Engineer: The target is a tail fiber assembly protein from Enterobacterales: MSVSSYALIKDGVVVNAVLWNGEGDLFPEYETYEIKEEDQVGPSFTAEKDKKGSWVFTAPVVEITPEEQAQKNLNIAQSEYNHASAQITALNQRIEDEDYSGELTEAAVAKSKAELTAYRKALRAYIAEASGRDVLPKGPVNKLIM

The starting design is a 90-residue minibinder: SVRELFRILRRVVVFPNRMPFPNPSPNSFALIIFREENGLEVYALFDGEIFEIELYRDGSVEIEREADGRRLSESEMEELVDKILDRLRR

A model of the two together, with the target as the first chain:
């Protein structure tokens, strides 16, 4: 009757999760496991039964070299830079047109642009540093709907 | 409401893998959720039927019955969303 998250396990890997009331043989191709609050389960985790028959889940071991992780971080920063630039362009168009209404007041638009501009500057500096360190610039917490 | 359903489901850990639809059964209830750029795609297995639900970020919804592809009316969608919320609440 109650609905829980269930892990769908195939060939020793957690391949999906569903919300399910546990009724019916809906997933005959999978082993199913009702995920409890304390469980650590996510995409691509491996799943093995211990000697007592209880499921043990292990996070995937992905050995990325420091250089590979640094490049991945730089790619993320570039993507965020491009996204912030598009948002700033949209806000600039509103300012040029004096297009303000509802929650999009002149003050709110100016504040959002300032926050995005600061974020983009931090991203530019991060990208220019090119070290790809694991602490990326943080973007604005609250976003206007544009 | 559709917005309430969206808020509940967007917090669920969503796996990137597609999977084949299970065969529904009379007493089963299941939601299979996929994240998309403009919202969530949800397959609701509900008492022997499958519904394909598109939940958009703007609060709009489209629902089709899988068996015949028929798009649900606004009143039908509201009723189904309420039934889903009831099942999720216990």
């Amino acid at each position: 009757m109650s609905v829980s998250s269930y892990a769908l396990i195939k060939d020793g890997v957690v391949v999906n999760a569903v919300l399910w009331n546990g009724e019916g043989d809906l997933f005959p191709e999978y082993e199913t496991y009702e995920i409890k609050e304390e469980d650590q389960v996510g995409p691509s985790f491996t799943a093995e039964k211990d000697k007592k028959g209880s499921w043990v889940f292990t996070a995937p071991v992905v050995e990325i070299t420091p250089e590979e992780q640094a490049q991945k971080n730089l790619n993320i920063a570039q993507s965020e830079y491009n996204h912030a630039s598009a948002q700033i362009t949209a806000l600039n168009q509103r300012i040029e047109d004096e297009d303000y209404s509802g929650e999009l007041t002149e003050a709110a638009v100016a504040k959002s642009k300032a926050e995005l501009t600061a974020y983009r500057k931090a991203l530019r500096a991060y990208i220019a540093e090119a070290s790809g360190r694991d602490v990326l610039p943080k973007g604005p917490v609250n976003k206007l709907i544009m | 409401s559709v917005r309430e359903l969206f808020r509940i489901l967007r917090r669920v850990v969503v796996f990137p893998n597609r999977m084949p639809f299970p065969n529904p059964s009379p007493n089963s209830f299941a939601l299979i959720i996929f994240r998309e750029e403009n919202g969530l795609e949800v397959y609701a297995l509900f008492d022997g039927e499958i519904f394909e639900i598109e939940l958009y970020r703007d609060g709009s919804v489209e629902i089709e019955r899988e068996a015949d592809g028929r798009r649900l009316s606004e009143s039908e969608m509201e009723e189904l969303v309420d039934k889903i919320l009831d099942r999720l609440r216990r």

How does it sit?

Analyst: All structures and outcomes here come from prediction, and real binding may differ. The binder's first strand runs alongside target V18 to W20, with backbone hydrogen bonds from binder L31 to target L19 and binder F29 to target N21. The preceding loop sets binder F15 against target V14 to A17, G42 and P43, and binder M19 against target L8, N16, F27 and Y30. This design is the first reference.

Engineer: Binder M19 fills that largely hydrophobic patch, and P24 grazes target L26. Say whether M19Y+P24D raises predicted binding.

Analyst: It doesn't; it lowers it. Y19 only brushes target N16 and Y30, and D24 has no lasting contact. The rigid ring may fit less well than methionine, though either mutation could be responsible.

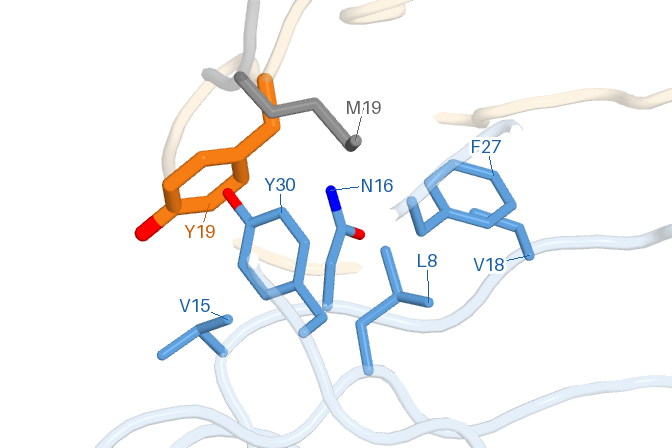
M19Y near target L8, N16, F27 and Y30, with the old side chain gray, the new one orange and target residues blue. Only one of the repeated predictions is pictured each time, with dashes for its possible hydrogen bonds; the text follows the consensus of the predictions, so the two can differ.

Engineer: Binder P16 touches target P43, N17 hydrogen-bonds to target V15 and N16, and F29 contacts target V3 and N21. Does P16V+N17E+F29Y weaken the modelled interaction?

Analyst: Yes, it weakens it. V16 and Y29 keep their contacts, but E17 loses the bond to the target V15 backbone, plausibly because glutamate lacks asparagine's amide donor. Binder F15 also leaves target P43.

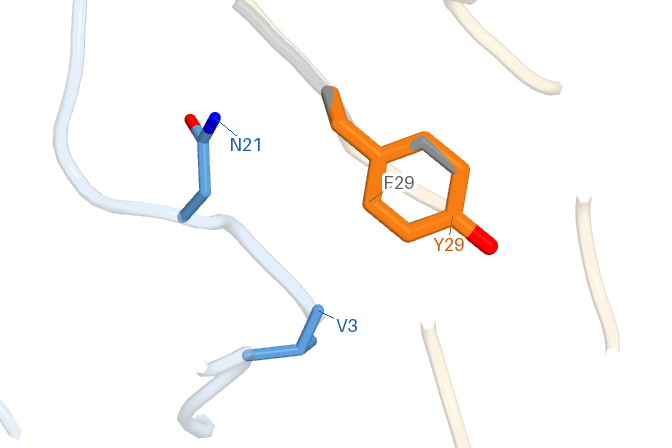
F29Y beside target V3 and N21.

Engineer: Quick question: with binder M19 in its patch and F29 against target V3 and N21, is M19H+F29K predicted to bind better?

Analyst: No, far worse. The model cannot place the binder reliably, so there are no contacts to interpret. Making both hydrophobic side chains polar may be too costly.

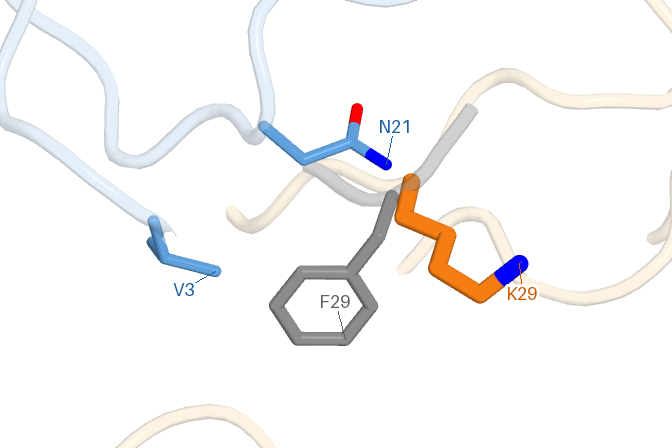
F29K laid onto the earlier pose, beside target V3 and N21.

Engineer: Binder P22 rests on target L26 and F27, N27's backbone bonds to target N21, and F46 is off the interface. Good or bad for predicted binding: P22Q+N27S+F46V?

Analyst: Good, and this becomes the reference. Q22 forms a backbone hydrogen bond with target L26 and touches P28, S27 keeps its bond, and V46 stays away. Binder F21 gains target F27, and N23 bonds to the target D25 backbone. Replacing proline frees a backbone NH, which may help, but no mutation is isolated.

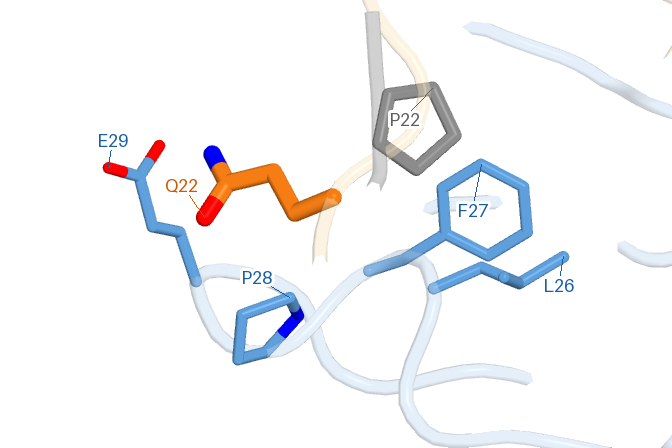
P22Q beside target L26, F27, P28 and E29.

Engineer: Binder A30 lies against target W20, and L31 pairs with target L19. Say whether A30I+L31F raises predicted binding.

Analyst: It doesn't; it lowers it sharply. I30 adds target V18, L26 and F27, and F31 stays paired, but binder N17 loses its bond to target V15. Extra bulk on the strand may displace the loop.

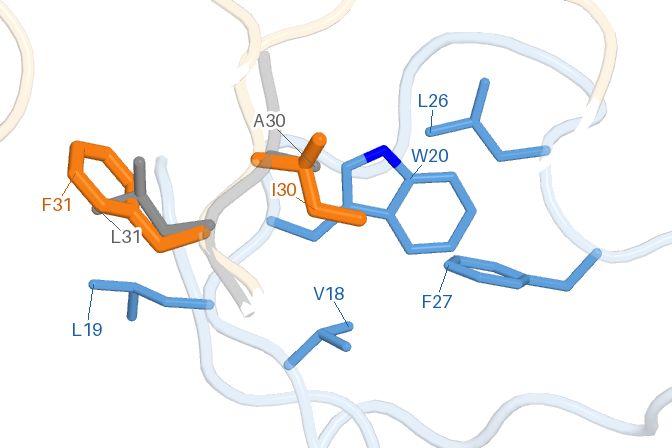
A30I+L31F against target V18, L19, W20, L26 and F27.

Engineer: Binder Q22 meets target L26 and P28, F29 meets target V3 and N21, and R87 skims V3. Does Q22A+F29A+R87K weaken the modelled interaction?

Analyst: No, it is essentially unaffected, so the reference stays. A22 and A29 retain their backbone bonds. A29 loses target V3, while K87 gains a backbone bond there. The ring at 29 seems dispensable, at least in this combination.

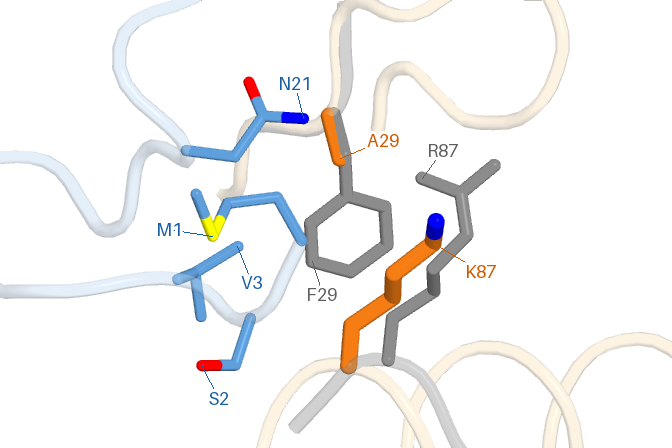
F29A+R87K near target M1, S2, V3 and N21.

Engineer: Binder V13 grazes target A17 and V41, S28 bonds to the target E23 backbone, and both S28 and L45 touch target L26. Is V13A+S28A+L45V predicted to bind better?

Analyst: No, about the same. A13 loses contact, A28 keeps target L26 without the hydrogen bond, and V45 hardly reaches L26. These side chains appear to contribute little.

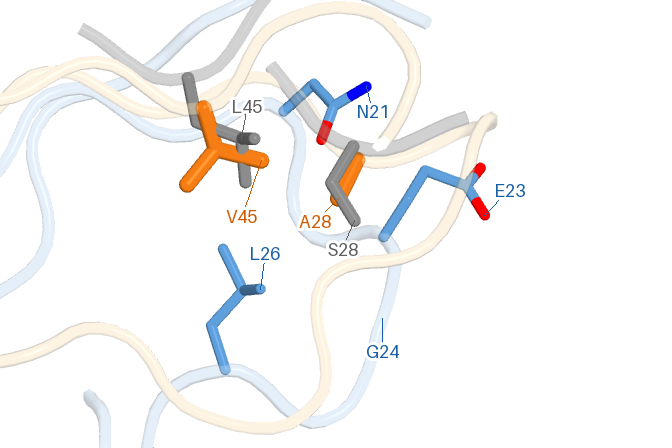
S28A+L45V near target N21, E23, G24 and L26.

Engineer: Binder L9 brushes target L19, N23 bonds to target D25, and L31 pairs with L19. Good or bad for predicted binding: L9M+N23F+L31I?

Analyst: Very bad. M9 and I31 keep their contacts, but F23 cannot make the side-chain hydrogen bond. Binder F15 also loses target V14 and G42, and N17 loses target V15. Isoleucine's branching near the backbone might shift the fit, though the cause is unresolved.

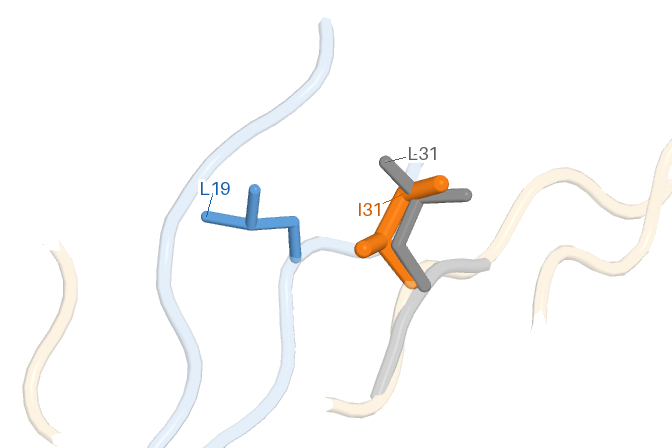
L31I beside target L19.

Engineer: Binder V13 lightly touches target A17 and V41, while F15 spans target V14 to A17, G42 and P43. Say whether V13L+F15Y raises predicted binding.

Analyst: It doesn't; binding is flat. L13 just reaches target P43, and Y15 keeps only a faint contact with target N16. New contacts, including binder P16 with target N16 and a backbone bond from binder N23 to target D25, may compensate.

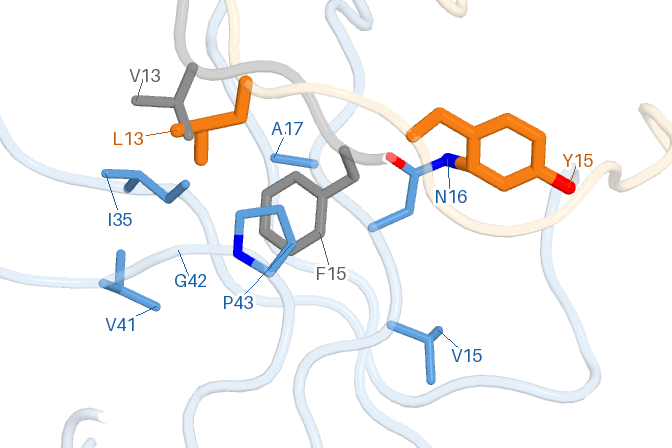
F15Y+V13L near target V15, N16, A17, I35, V41, G42 and P43.

Engineer: Binder Q22 meets target L26 and P28, and A30 faces target W20. Does Q22M+A30F weaken the modelled interaction?

Analyst: Yes, greatly. M22 preserves glutamine's contacts, and F30 adds target L26, so the contacts don't explain the drop. Crowding at 30 is a possibility, since the earlier enlargement there also fared badly.

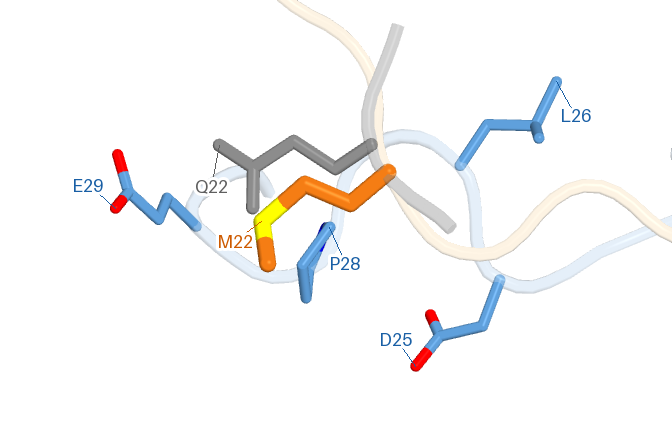
Q22M beside target D25, L26, P28 and E29.

Engineer: Binder V12 and L31 both touch target L19, and F15 covers the patch around target A17. Is V12M+F15V+L31P predicted to bind better?

Analyst: No, far worse. M12 still touches target L19, but P31 loses the backbone bond to it, as expected for a residue without an NH. V15 retains only target N16, and binder N17 loses its hydrogen bonds. Both strand and loop seem compromised.

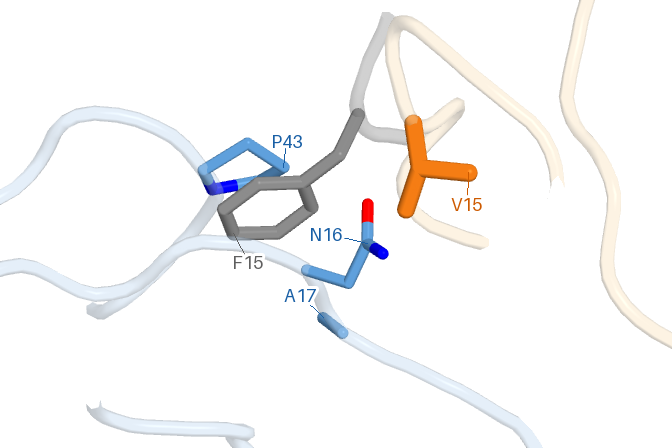
F15V near target N16, A17 and P43, with the old binder laid onto the new pose.

Engineer: Binder V12 leans on target L19, and Q22 meets target L26 and P28. Good or bad for predicted binding: V12A+Q22E?

Analyst: Neither. A12 lets go of target L19, while E22 keeps the backbone bond and touches target L26 and P28. A bond made through the backbone may explain why 22 accepts a charge.

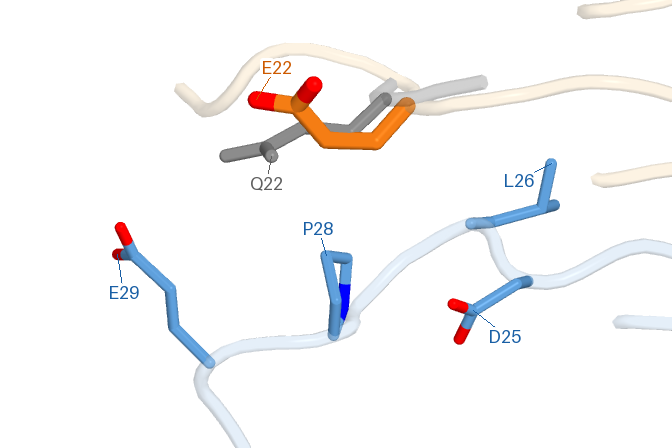
Q22E beside target D25, L26, P28 and E29.

Engineer: Binder S27 bonds to target N21, A30 faces target W20, and L88 touches target V3. Say whether S27G+A30K+L88M raises predicted binding.

Analyst: It doesn't; it lowers it sharply, and no dependable placement emerges. A long, charged lysine probably suits the hydrophobic surroundings of 30 poorly, though glycine could also loosen the loop.

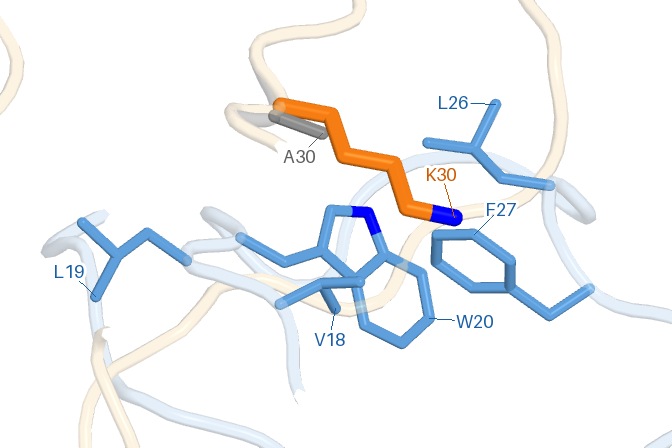
A30K laid onto the earlier pose, near target V18, L19, W20, L26 and F27.

Engineer: Binder M19 contacts target L8, N16, F27 and Y30, and E78 is away from the target. Does M19D+E78R weaken the modelled interaction?

Analyst: No, it is essentially unaffected. R78 stays clear, and D19 keeps only target Y30, now with a hydrogen bond. That bond may offset the lost packing, so 19 need not be hydrophobic.

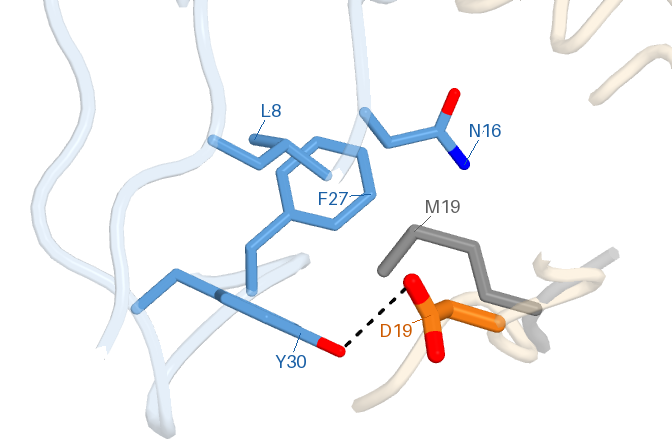
M19D near target L8, N16, F27 and Y30.

Engineer: Binder Q22 bonds to target L26, I33 touches target L19, and L85 makes no lasting contact. Is Q22P+I33V+L85I predicted to bind better?

Analyst: No, about the same. P22 loses the backbone bond and rests on target F27, neither V33 nor I85 holds a contact, and binder N17 loses target V15. Binder N23 now bonds to the target L26 backbone, perhaps standing in. That cautions against crediting Q22 alone for the earlier gain.

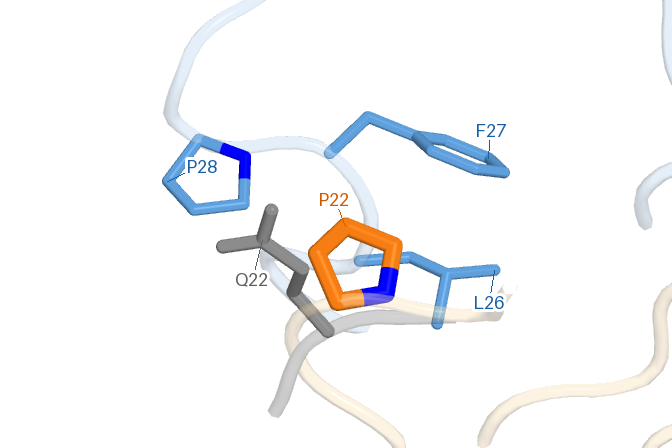
Q22P beside target L26, F27 and P28, with the old binder laid onto the new pose.

Engineer: Binder V13 skims target A17 and V41, and R90 has no lasting contact. Good or bad for predicted binding: V13L+R90Q?

Analyst: Good, and this becomes the reference. L13 settles against target A17, and Q90 brushes target S2. Leucine's longer reach may help when F15 is present, but V13L was neutral alongside F15Y, and R90Q could contribute.

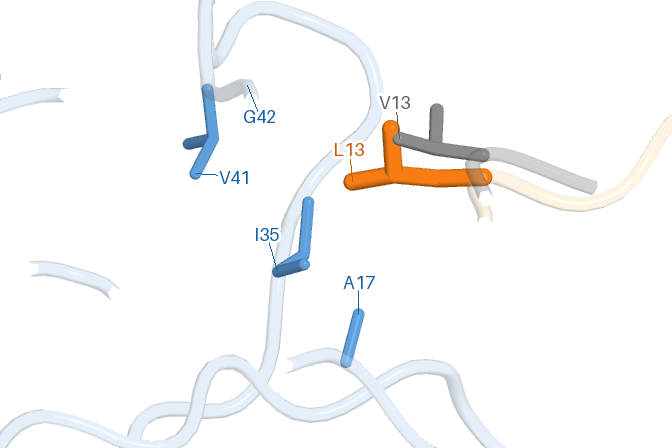
V13L near target A17, I35, V41 and G42.

Engineer: Binder V12 touches target L19, A30 faces target W20, and R87 grazes target V3. Say whether V12W+A30M+R87L raises predicted binding.

Analyst: It doesn't; it lowers it. W12 adds target S5, M30 adds target V18, L26 and F27, and L87 still grazes V3. Yet binder N17 loses target V15, and binder S28 and L88 shed contacts. Bulk at 30 may again disturb the surrounding fit.

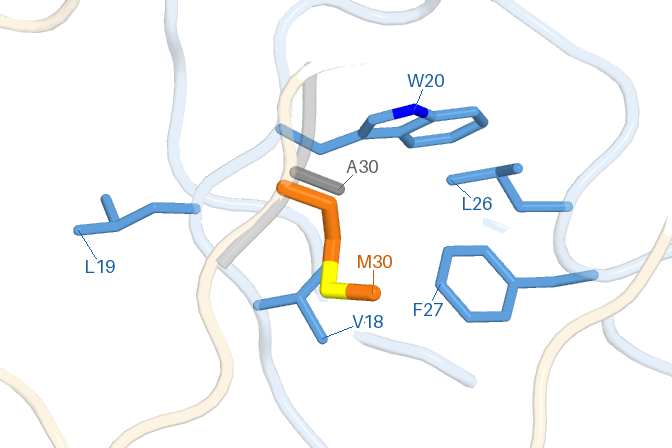
A30M against target V18, L19, W20, L26 and F27.

Engineer: Binder M19 occupies its patch, and F21 rests on target F27. Does M19V+F21P weaken the modelled interaction?

Analyst: Yes, it does. V19 keeps methionine's partners, but P21 only skims target L26 and F27. Binder L13 loses target A17, and N17 loses target V15. Proline may remove aromatic packing and reshape the loop.

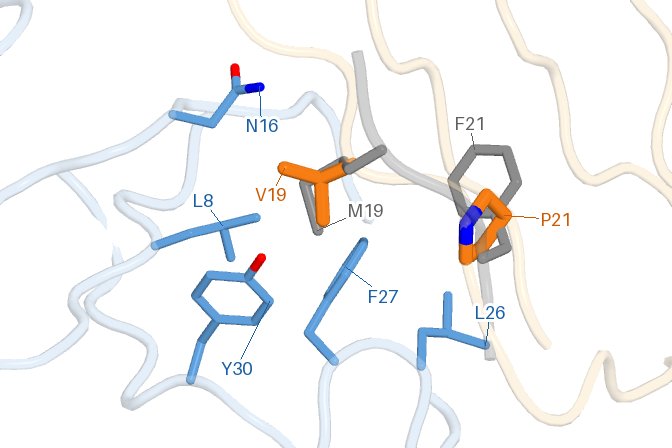
M19V+F21P near target L8, N16, L26, F27 and Y30.

Engineer: Binder F21 touches target F27, F29 and L88 touch target V3, and F29 bonds to target N21. Is F21P+F29M+L88A predicted to bind better?

Analyst: No, far worse. M29 keeps its bonds but leaves target V3, while P21 and A88 make only glancing contacts. Losing V3 packing was tolerated with F29A, so F21P is a suspect, though it is never tested alone.

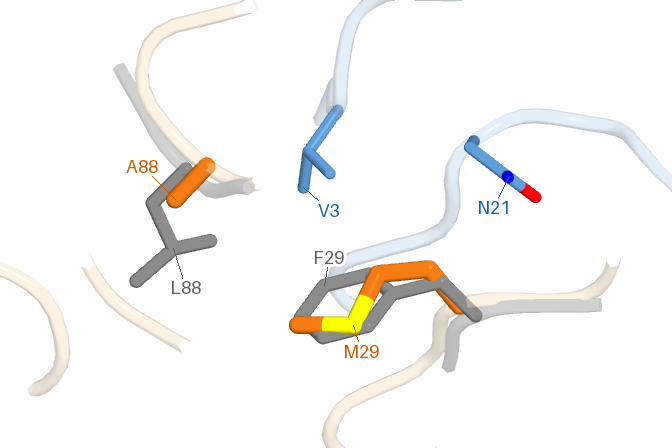
F29M+L88A near target V3 and N21, with the old binder laid onto the new pose.

Engineer: Which design comes out best overall?

Analyst: The one carrying V13L+P22Q+N27S+F46V+R90Q. It is predicted to bind better than the start, with a confidently modelled interface: SVRELFRILRRVLVFPNRMPFQNPSPSSFALIIFREENGLEVYALVDGEIFEIELYRDGSVEIEREADGRRLSESEMEELVDKILDRLRQ

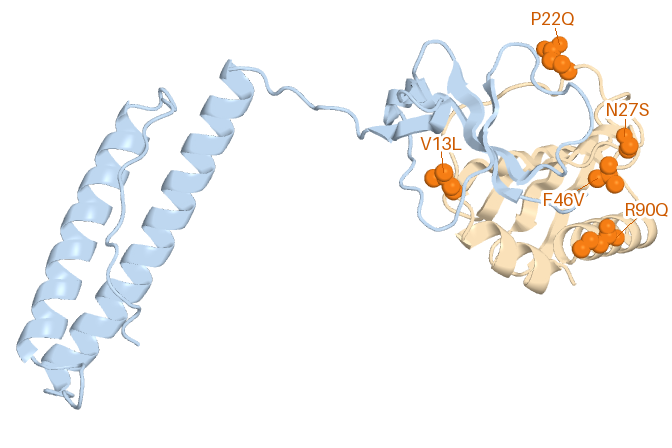
The final complex, with the target pale blue, the binder pale orange and side chains that differ from the start as orange spheres.

Engineer: What does this target want from a binder?

Analyst: The predictions favor backbone pairing with target L19 and N21, with leucine at binder 31 and a small alanine at 30 facing target W20. Every variant that enlarges 30 or replaces L31 fares worse, though always alongside other mutations.

In the binder loop, they favor hydrophobic L13 and F15 around target A17, an asparagine at 17 bonding to target V15, and aromatic F21 against target F27. Position 19 suits methionine, or aspartate bonding to target Y30. Position 22 accepts glutamine, alanine or glutamate, each bonding to the target L26 backbone, and the ring at 29 appears optional.

The predictions argue against proline at binder 21 or 31, and against bulk or charge at 30. Added contacts there coincide with weaker modelled binding, so preserving the fit of strand and loop seems to matter more than touching more of the target.